Side-chain swaps in a minibinder against a hemerythrin-like protein

The target was a hemerythrin-like domain-containing protein from Phenylobacterium: MLNETGSAEVSRAPLSCALMKPSPGARPDPDVAGLIELILTRYHAVHRAEFPVAIRLARKVEAVHADAPDCPHGLADHLAMMADDLESHQHREEEVLFPMILGGGSPMIRFPVRRMMEEHVDVEDQLRRLHELMRGYEVRPDACGTWRALATACRKLDCDLREHMRLENEVLFAPYLD

The starting design was a 76-residue minibinder: GLSDDEQIAALIEEAKALRAPDLLLGYFPPGSPDPDERKARRHLHRYVRAWKLANGIPVTEEDLAAEAAAEAEAEE

Backbone model:
Amino acid sequence: MLNETGSAEVSRAPLSCALMKPSPGARPDPDVAGLIELILTRYHAVHRAEFPVAIRLARKVEAVHADAPDCPHGLADHLAMMADDLESHQHREEEVLFPMILGGGSPMIRFPVRRMMEEHVDVEDQLRRLHELMRGYEVRPDACGTWRALATACRKLDCDLREHMRLENEVLFAPYLD
Amino acid sequence: GLSDDEQIAALIEEAKALRAPDLLLGYFPPGSPDPDERKARRHLHRYVRAWKLANGIPVTEEDLAAEAAAEAEAEE
């Protein structure tokens, strides 16, 4: 279901994310183990499921609408690169950093934490490029269903990744940055 | 607080609990200006070599060169 309005969202990615409806039943502030479980199930697993769908939609739009002046050429390749980078990032969190945090945190944990936060900056740059390729996720009134589905999928990935990184940077990792 | 030796010992115990301790080593890049990070990297290299030998994973010439470089960096 497409719910884009064009004019207000054209300006900036944070505004377009703010216009998305928040998830009902916002989760309570979990303890560390509960927060990790939330990140794994609501974000890591969901990104893994949603990126392939967004990539497939992007390839279809690029192929079918190659001659359209607003065709997001290069989008599928960009999404695939994001997905690959994110998988490597999440794998290292899942196999190393999250177990270290659950074990009470080693004194040297500050170094892995700083590395992960540096990689989050790279993800923010990738999201800025995604927003540019999708023209702020604006959908023309006459856009086909595939194009509308692509815009919805990309906007959801953008908003989810930003909240995912906020939870990690500001809540999960914050105790280890000193 | 923990002494430097105690902190390194704790880091190595964390590495022993991991299925893939070479992923932990990857968080400690060469050339760090932080002497604690360089010392940690040296000890992780030593452990990862031992872990590879214990698990039948080849220790390459590149692995040995990286360990030697980490040894030299940690002396500063």

The site lay on two helical stretches of the target, His91 to Met100 and Pro107 to Met116, and the loop between them. Val96, Met100, Met108, Phe111 and Pro112 offered nonpolar surface, while Arg92, Glu95, Arg110 and Arg115 supplied charges. All structures and binding changes described here were predicted by computation, and none was observed in an experiment.

Each mutant was made from the incumbent, the best design up to that point, and compared with it.

(1) The first swap was P29T, at a binder loop proline that had no lasting contact with the target. The binder's predicted grip was thereby tightened, and the mutant became the incumbent. Thr29 formed a hydrogen bond to the target's Arg115, while the binder's Ile8 met target Met108 and its Glu14 engaged the target loop at Gly105 and Ser106. Threonine has a hydroxyl and a backbone NH, both absent from proline, so the new bond or a less constrained loop may have helped.

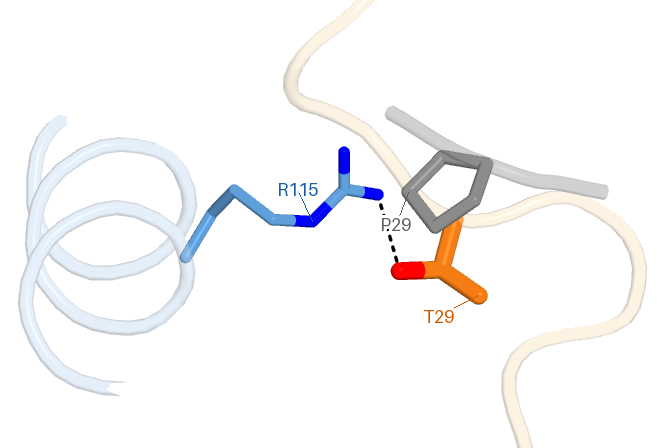
The P29T swap is shown with the old side chain in gray, the new one in orange and the target's Arg115 in blue. In every panel, a dashed line is a polar contact in that particular model; the text counts only contacts that most of the models share.

(2) L11R replaced a leucine in the binder's first helix that rested against the target's Met108. The affinity forecast was a steep decline from the incumbent, and the swap was dropped. The mutant could not be placed reliably on the target, so its contacts were unknown. A charged arginine was probably a poor substitute in a nonpolar contact with methionine.

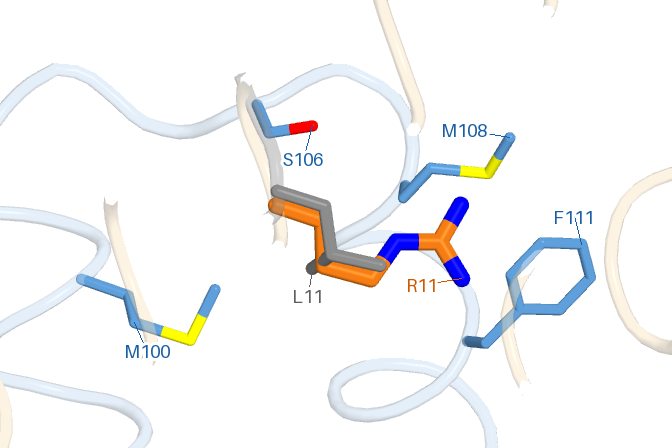
L11R is overlaid on the earlier design's pose, near target residues Met100, Ser106, Met108 and Phe111.

(3) Y27L changed a tyrosine in the binder's second helix that touched the target's Arg92, Val96, Pro112, Arg115 and Met116 and hydrogen-bonded to the Arg92 backbone. This swap helped predicted binding and was carried forward. Leu27 kept only the packing against Arg92, Val96 and Pro112. The lost contacts did not explain the gain, though a compact aliphatic side chain may have fitted this spot more comfortably than a ring.

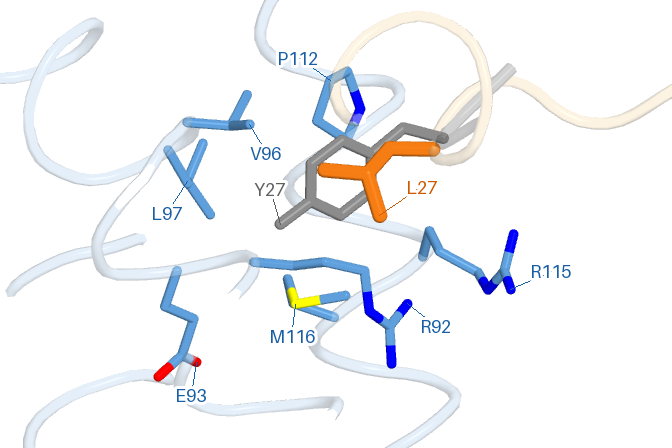
Y27L is shown among target residues including Arg92, Val96, Pro112, Arg115 and Met116.

(4) D36H and E37P were made together in the binder's third helix. Asp36 had formed a salt bridge with the target's Arg110 and touched Met108, and both old residues had leaned on target Phe111. The pair's effect was predicted to be much weaker binding, so the incumbent stayed. No dependable bound arrangement emerged. Histidine removed the charge that paired with Arg110, and proline can disrupt a helix, but neither swap could be blamed alone.

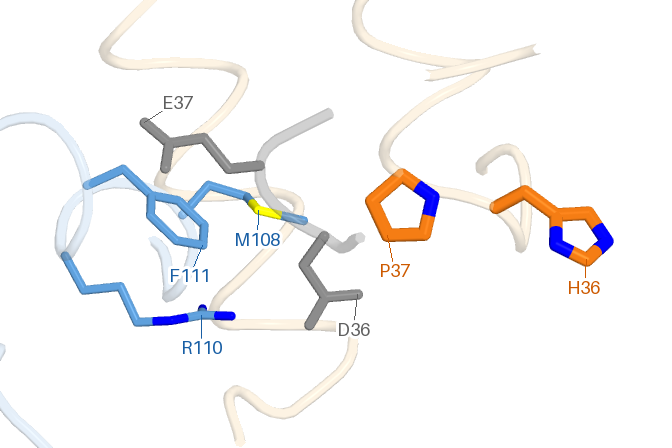
D36H and E37P are overlaid on the earlier design's pose, beside the target's Met108, Arg110 and Phe111.

(5) A10L and E14Q both fell in the binder's first helix. Ala10 had only grazed the target's Ser106, whereas Glu14 had lain against Met100 and Ser106 and hydrogen-bonded to the serine. The computed binding outlook was positive, and the incumbent took on both swaps. Leu10 settled against Ser106, and Gln14 hydrogen-bonded to Ser106 and the Met100 backbone while still touching that methionine. Fuller packing, the loss of a negative charge or both could have accounted for the gain.

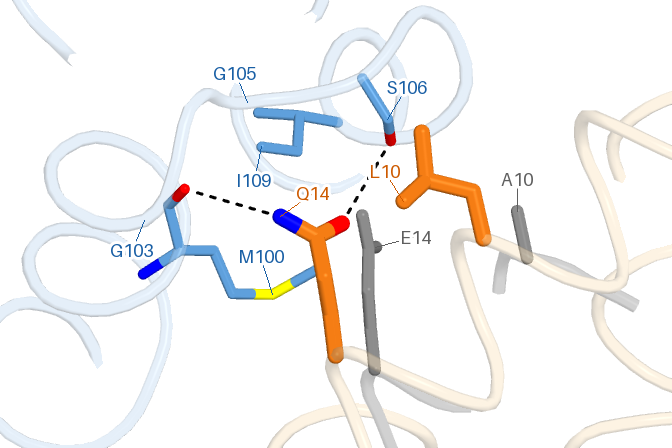
A10L and E14Q are shown with the target's Met100, Gly103, Gly105, Ser106 and Ile109.

(6) L2A and L18Q replaced two loop leucines of the binder. Leu2 had skimmed the target's Pro107, and Leu18 had covered its Val96 and Met100. With these swaps made, the binder was expected to bind far worse, and neither was kept. Ala2 had no stable contact and Gln18 retained only Val96, although the binder's Asp34 gained a salt bridge to target Arg114. A polar amide on the nonpolar patch was a plausible cause, but L18Q was not tested alone.

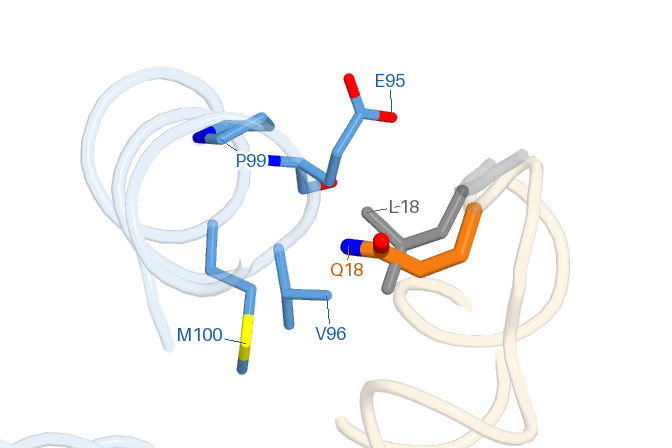
L18Q is shown with the target's Glu95, Val96, Pro99 and Met100.

(7) A20K lengthened a binder loop alanine that just reached the target's Val96. The modelled grip stayed about as it was, and the incumbent kept alanine. Lys20 made only glancing contact with target His91, Glu95 and Val96. It formed no salt bridge with the glutamate, which suggested that the flexible lysine remained mostly in solvent.

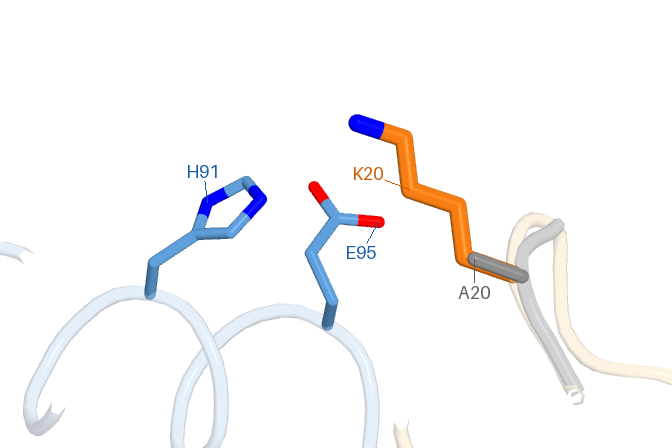
A20K is shown near the target's His91 and Glu95.

(8) F28K replaced a binder loop phenylalanine that sat against the target's Phe111 and Pro112. Predicted affinity fell far below the incumbent's, and the mutant was set aside. Its position on the target was too uncertain to assign contacts. An aromatic ring offers a broad nonpolar face to phenylalanine and proline, and a thin, charged lysine presumably could not stand in for it.

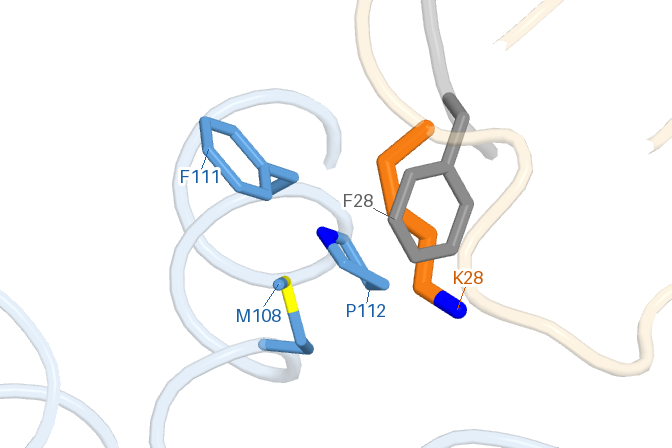
F28K is overlaid on the earlier design's pose, with the target's Met108, Phe111 and Pro112.

(9) Q14A trimmed the binder glutamine that touched the target's Met100 and hydrogen-bonded to its backbone and to Ser106. The swap made little difference to predicted binding, so Gln14 stayed. Ala14 still touched Met100 but lost both bonds. The binder's Leu10 shifted from target Ser106 to Pro107, and its Leu18 left Met100. The glutamine's bonds therefore seemed dispensable, hinting that the fifth mutant owed more to Leu10 or to the removal of glutamate.

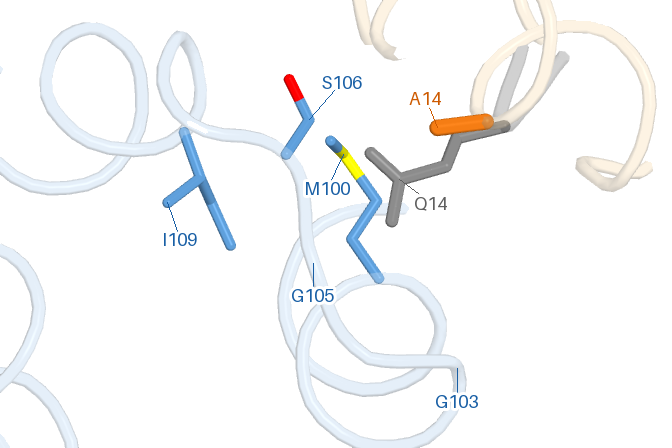
Q14A is shown with the target's Met100, Gly103, Gly105, Ser106 and Ile109.

(10) E37A shortened a glutamate in the binder's third helix that lay alongside the target's Phe111. The expected effect was weaker binding, and Glu37 was retained. Ala37 still touched Phe111, while the binder's Leu27 gained target Met116 and its Leu18 lost Met100. These contacts gave no clear explanation. The longer side chain may have covered the ring better, or its charge may have suited this arginine-rich part of the target.

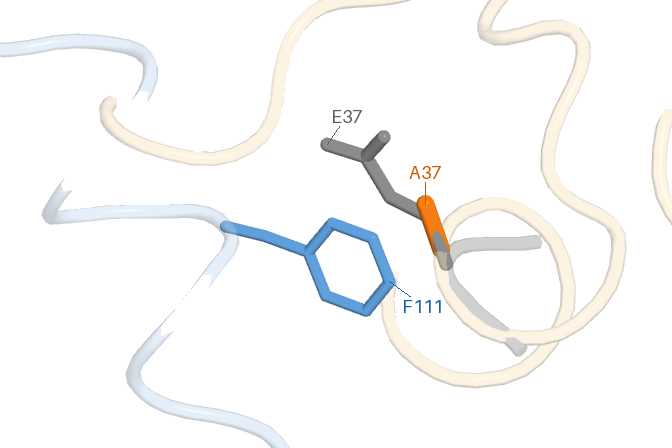
E37A is shown beside the target's Phe111.

(11) L23F enlarged a leucine in the binder's second helix that rested on the target's Glu95. The modelled binding outlook was strongly negative, and the incumbent held. Phe23 touched target His91 as well as Glu95, but the binder's Leu18 and Leu24 both lost Met100, among other shifts across the interface. The ring may have nudged the binder off that nonpolar patch, at a cost that new contacts elsewhere did not repay.

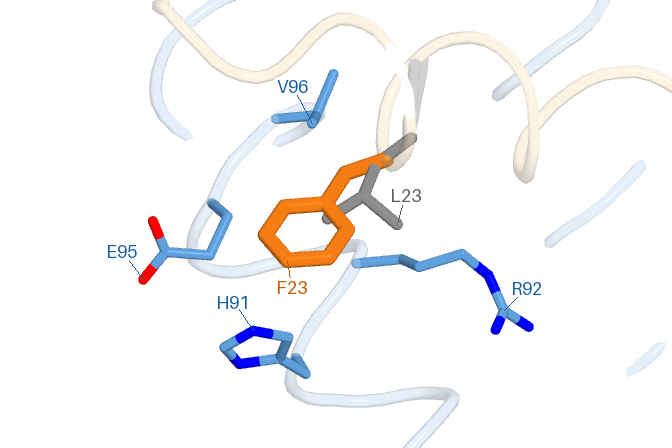
L23F is shown with the target's His91, Arg92, Glu95 and Val96.

(12) L27F put a ring in place of the binder leucine that touched the target's Arg92, Val96 and Pro112. With this swap, the binder was predicted to bind worse, so Leu27 remained. Phe27 kept those contacts and added Arg115 and Met116, much like the starting tyrosine. Because phenylalanine has no hydroxyl, the ring's bulk or shape seemed the likelier problem.

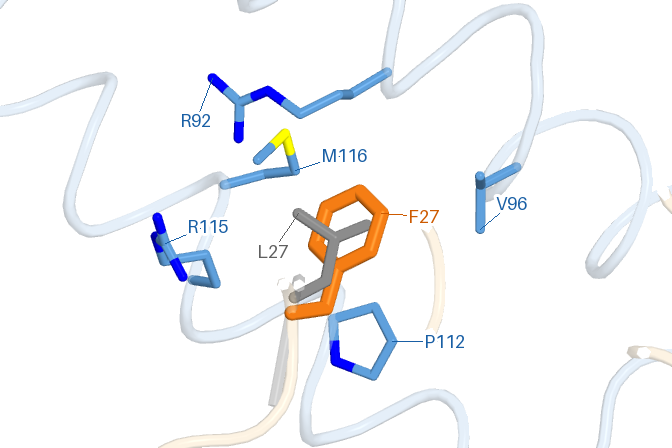
L27F is shown with the target's Arg92, Val96, Pro112, Arg115 and Met116.

(13) L2V and L23S altered the binder leucines that brushed the target's Pro107 and rested on its Glu95, respectively. The predicted grip was thereby greatly loosened, and both swaps were discarded. Val2 made no persistent contact, and Ser23 merely grazed target Val96. Lost packing at position 23 was a reasonable suspect. However, both mutants that changed Leu2 fared badly, so a role for that residue could not be excluded.

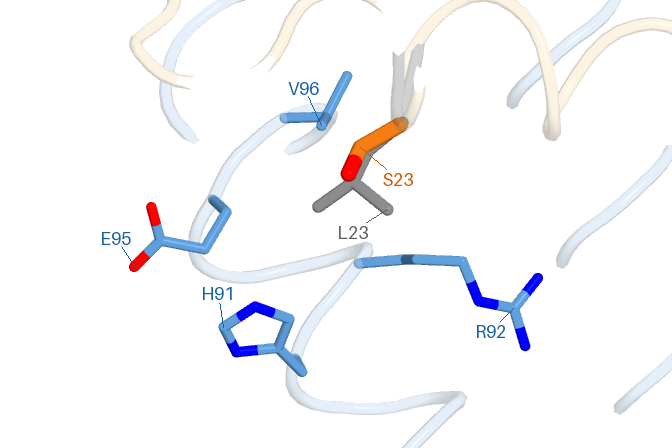
L23S is shown with the target's His91, Arg92, Glu95 and Val96.

(14) L27Y restored the starting tyrosine where the binder's leucine met the target's Arg92, Val96 and Pro112. The affinity prediction was a decline from the incumbent, which kept Leu27. Tyr27 also reached Arg115 and Met116 and hydrogen-bonded to the backbones of target Arg92 and Glu93. Leucine had now outranked both aromatic residues, suggesting that fit mattered more here than added contacts.

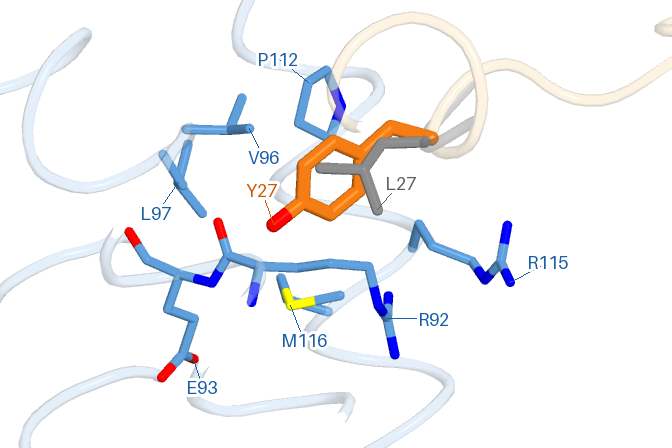
L27Y is shown among target residues including Arg92, Glu93, Val96, Pro112, Arg115 and Met116.

(15) L24D replaced a leucine in the binder's second helix that lay across the target's Val96 and Met100. The swap badly hurt predicted binding and was not kept. Asp24 formed a salt bridge with target Arg92 instead. Meanwhile, the binder's Leu18 lost Met100, its Leu23 lost Glu95 and its Gln14 lost the hydrogen bond to Ser106. The ion pair apparently could not make up for the disrupted nonpolar packing.

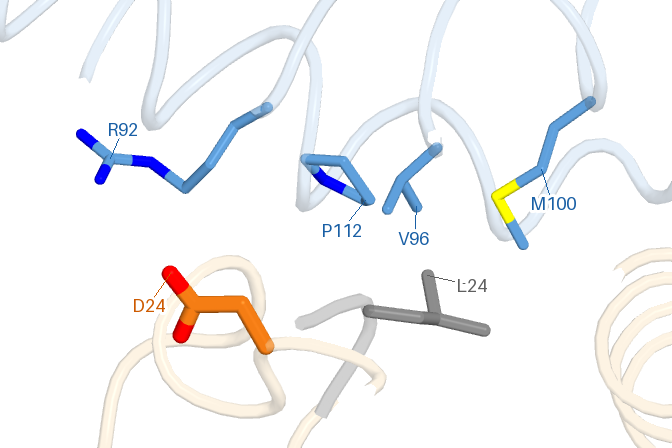
L24D is shown with the target's Arg92, Val96, Met100 and Pro112.

The best design overall was the fifth mutant, which carried A10L, E14Q, Y27L and P29T. It was predicted to bind far better than the start, with a confidently modelled interface.

Its sequence was: GLSDDEQIALLIEQAKALRAPDLLLGLFTPGSPDPDERKARRHLHRYVRAWKLANGIPVTEEDLAAEAAAEAEAEE

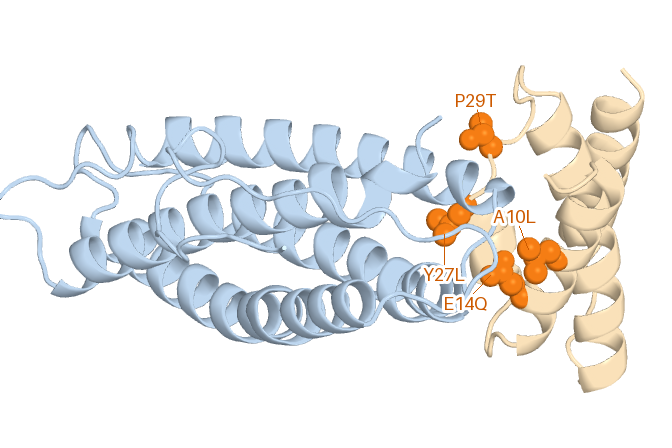
The final complex is shown with the target in pale blue, the binder in pale orange and the side chains that differ from the start as orange spheres.

Against this target, the predictions favored well-fitted nonpolar side chains at the center of the interface. The binder's Leu18 and Leu24 covered target Val96 and Met100, its Leu11 met Met108, and its Phe28 lay against Phe111 and Pro112. Leucine was preferred to an aromatic ring at binder positions 23 and 27.

Around that center, they favored threonine over proline at binder position 29, glutamate over alanine at 37, and Leu10 together with an uncharged residue at 14, where glutamine and alanine served about equally. The best design also kept Asp36 opposite the target's Arg110, and position 20 tolerated either alanine or lysine. The predictions argued against charges at binder positions 11, 24 and 28. Less certainly, because those swaps came in pairs, they also argued against polar residues at 18 and 23, a shorter side chain at 2, and histidine at 36 combined with proline at 37.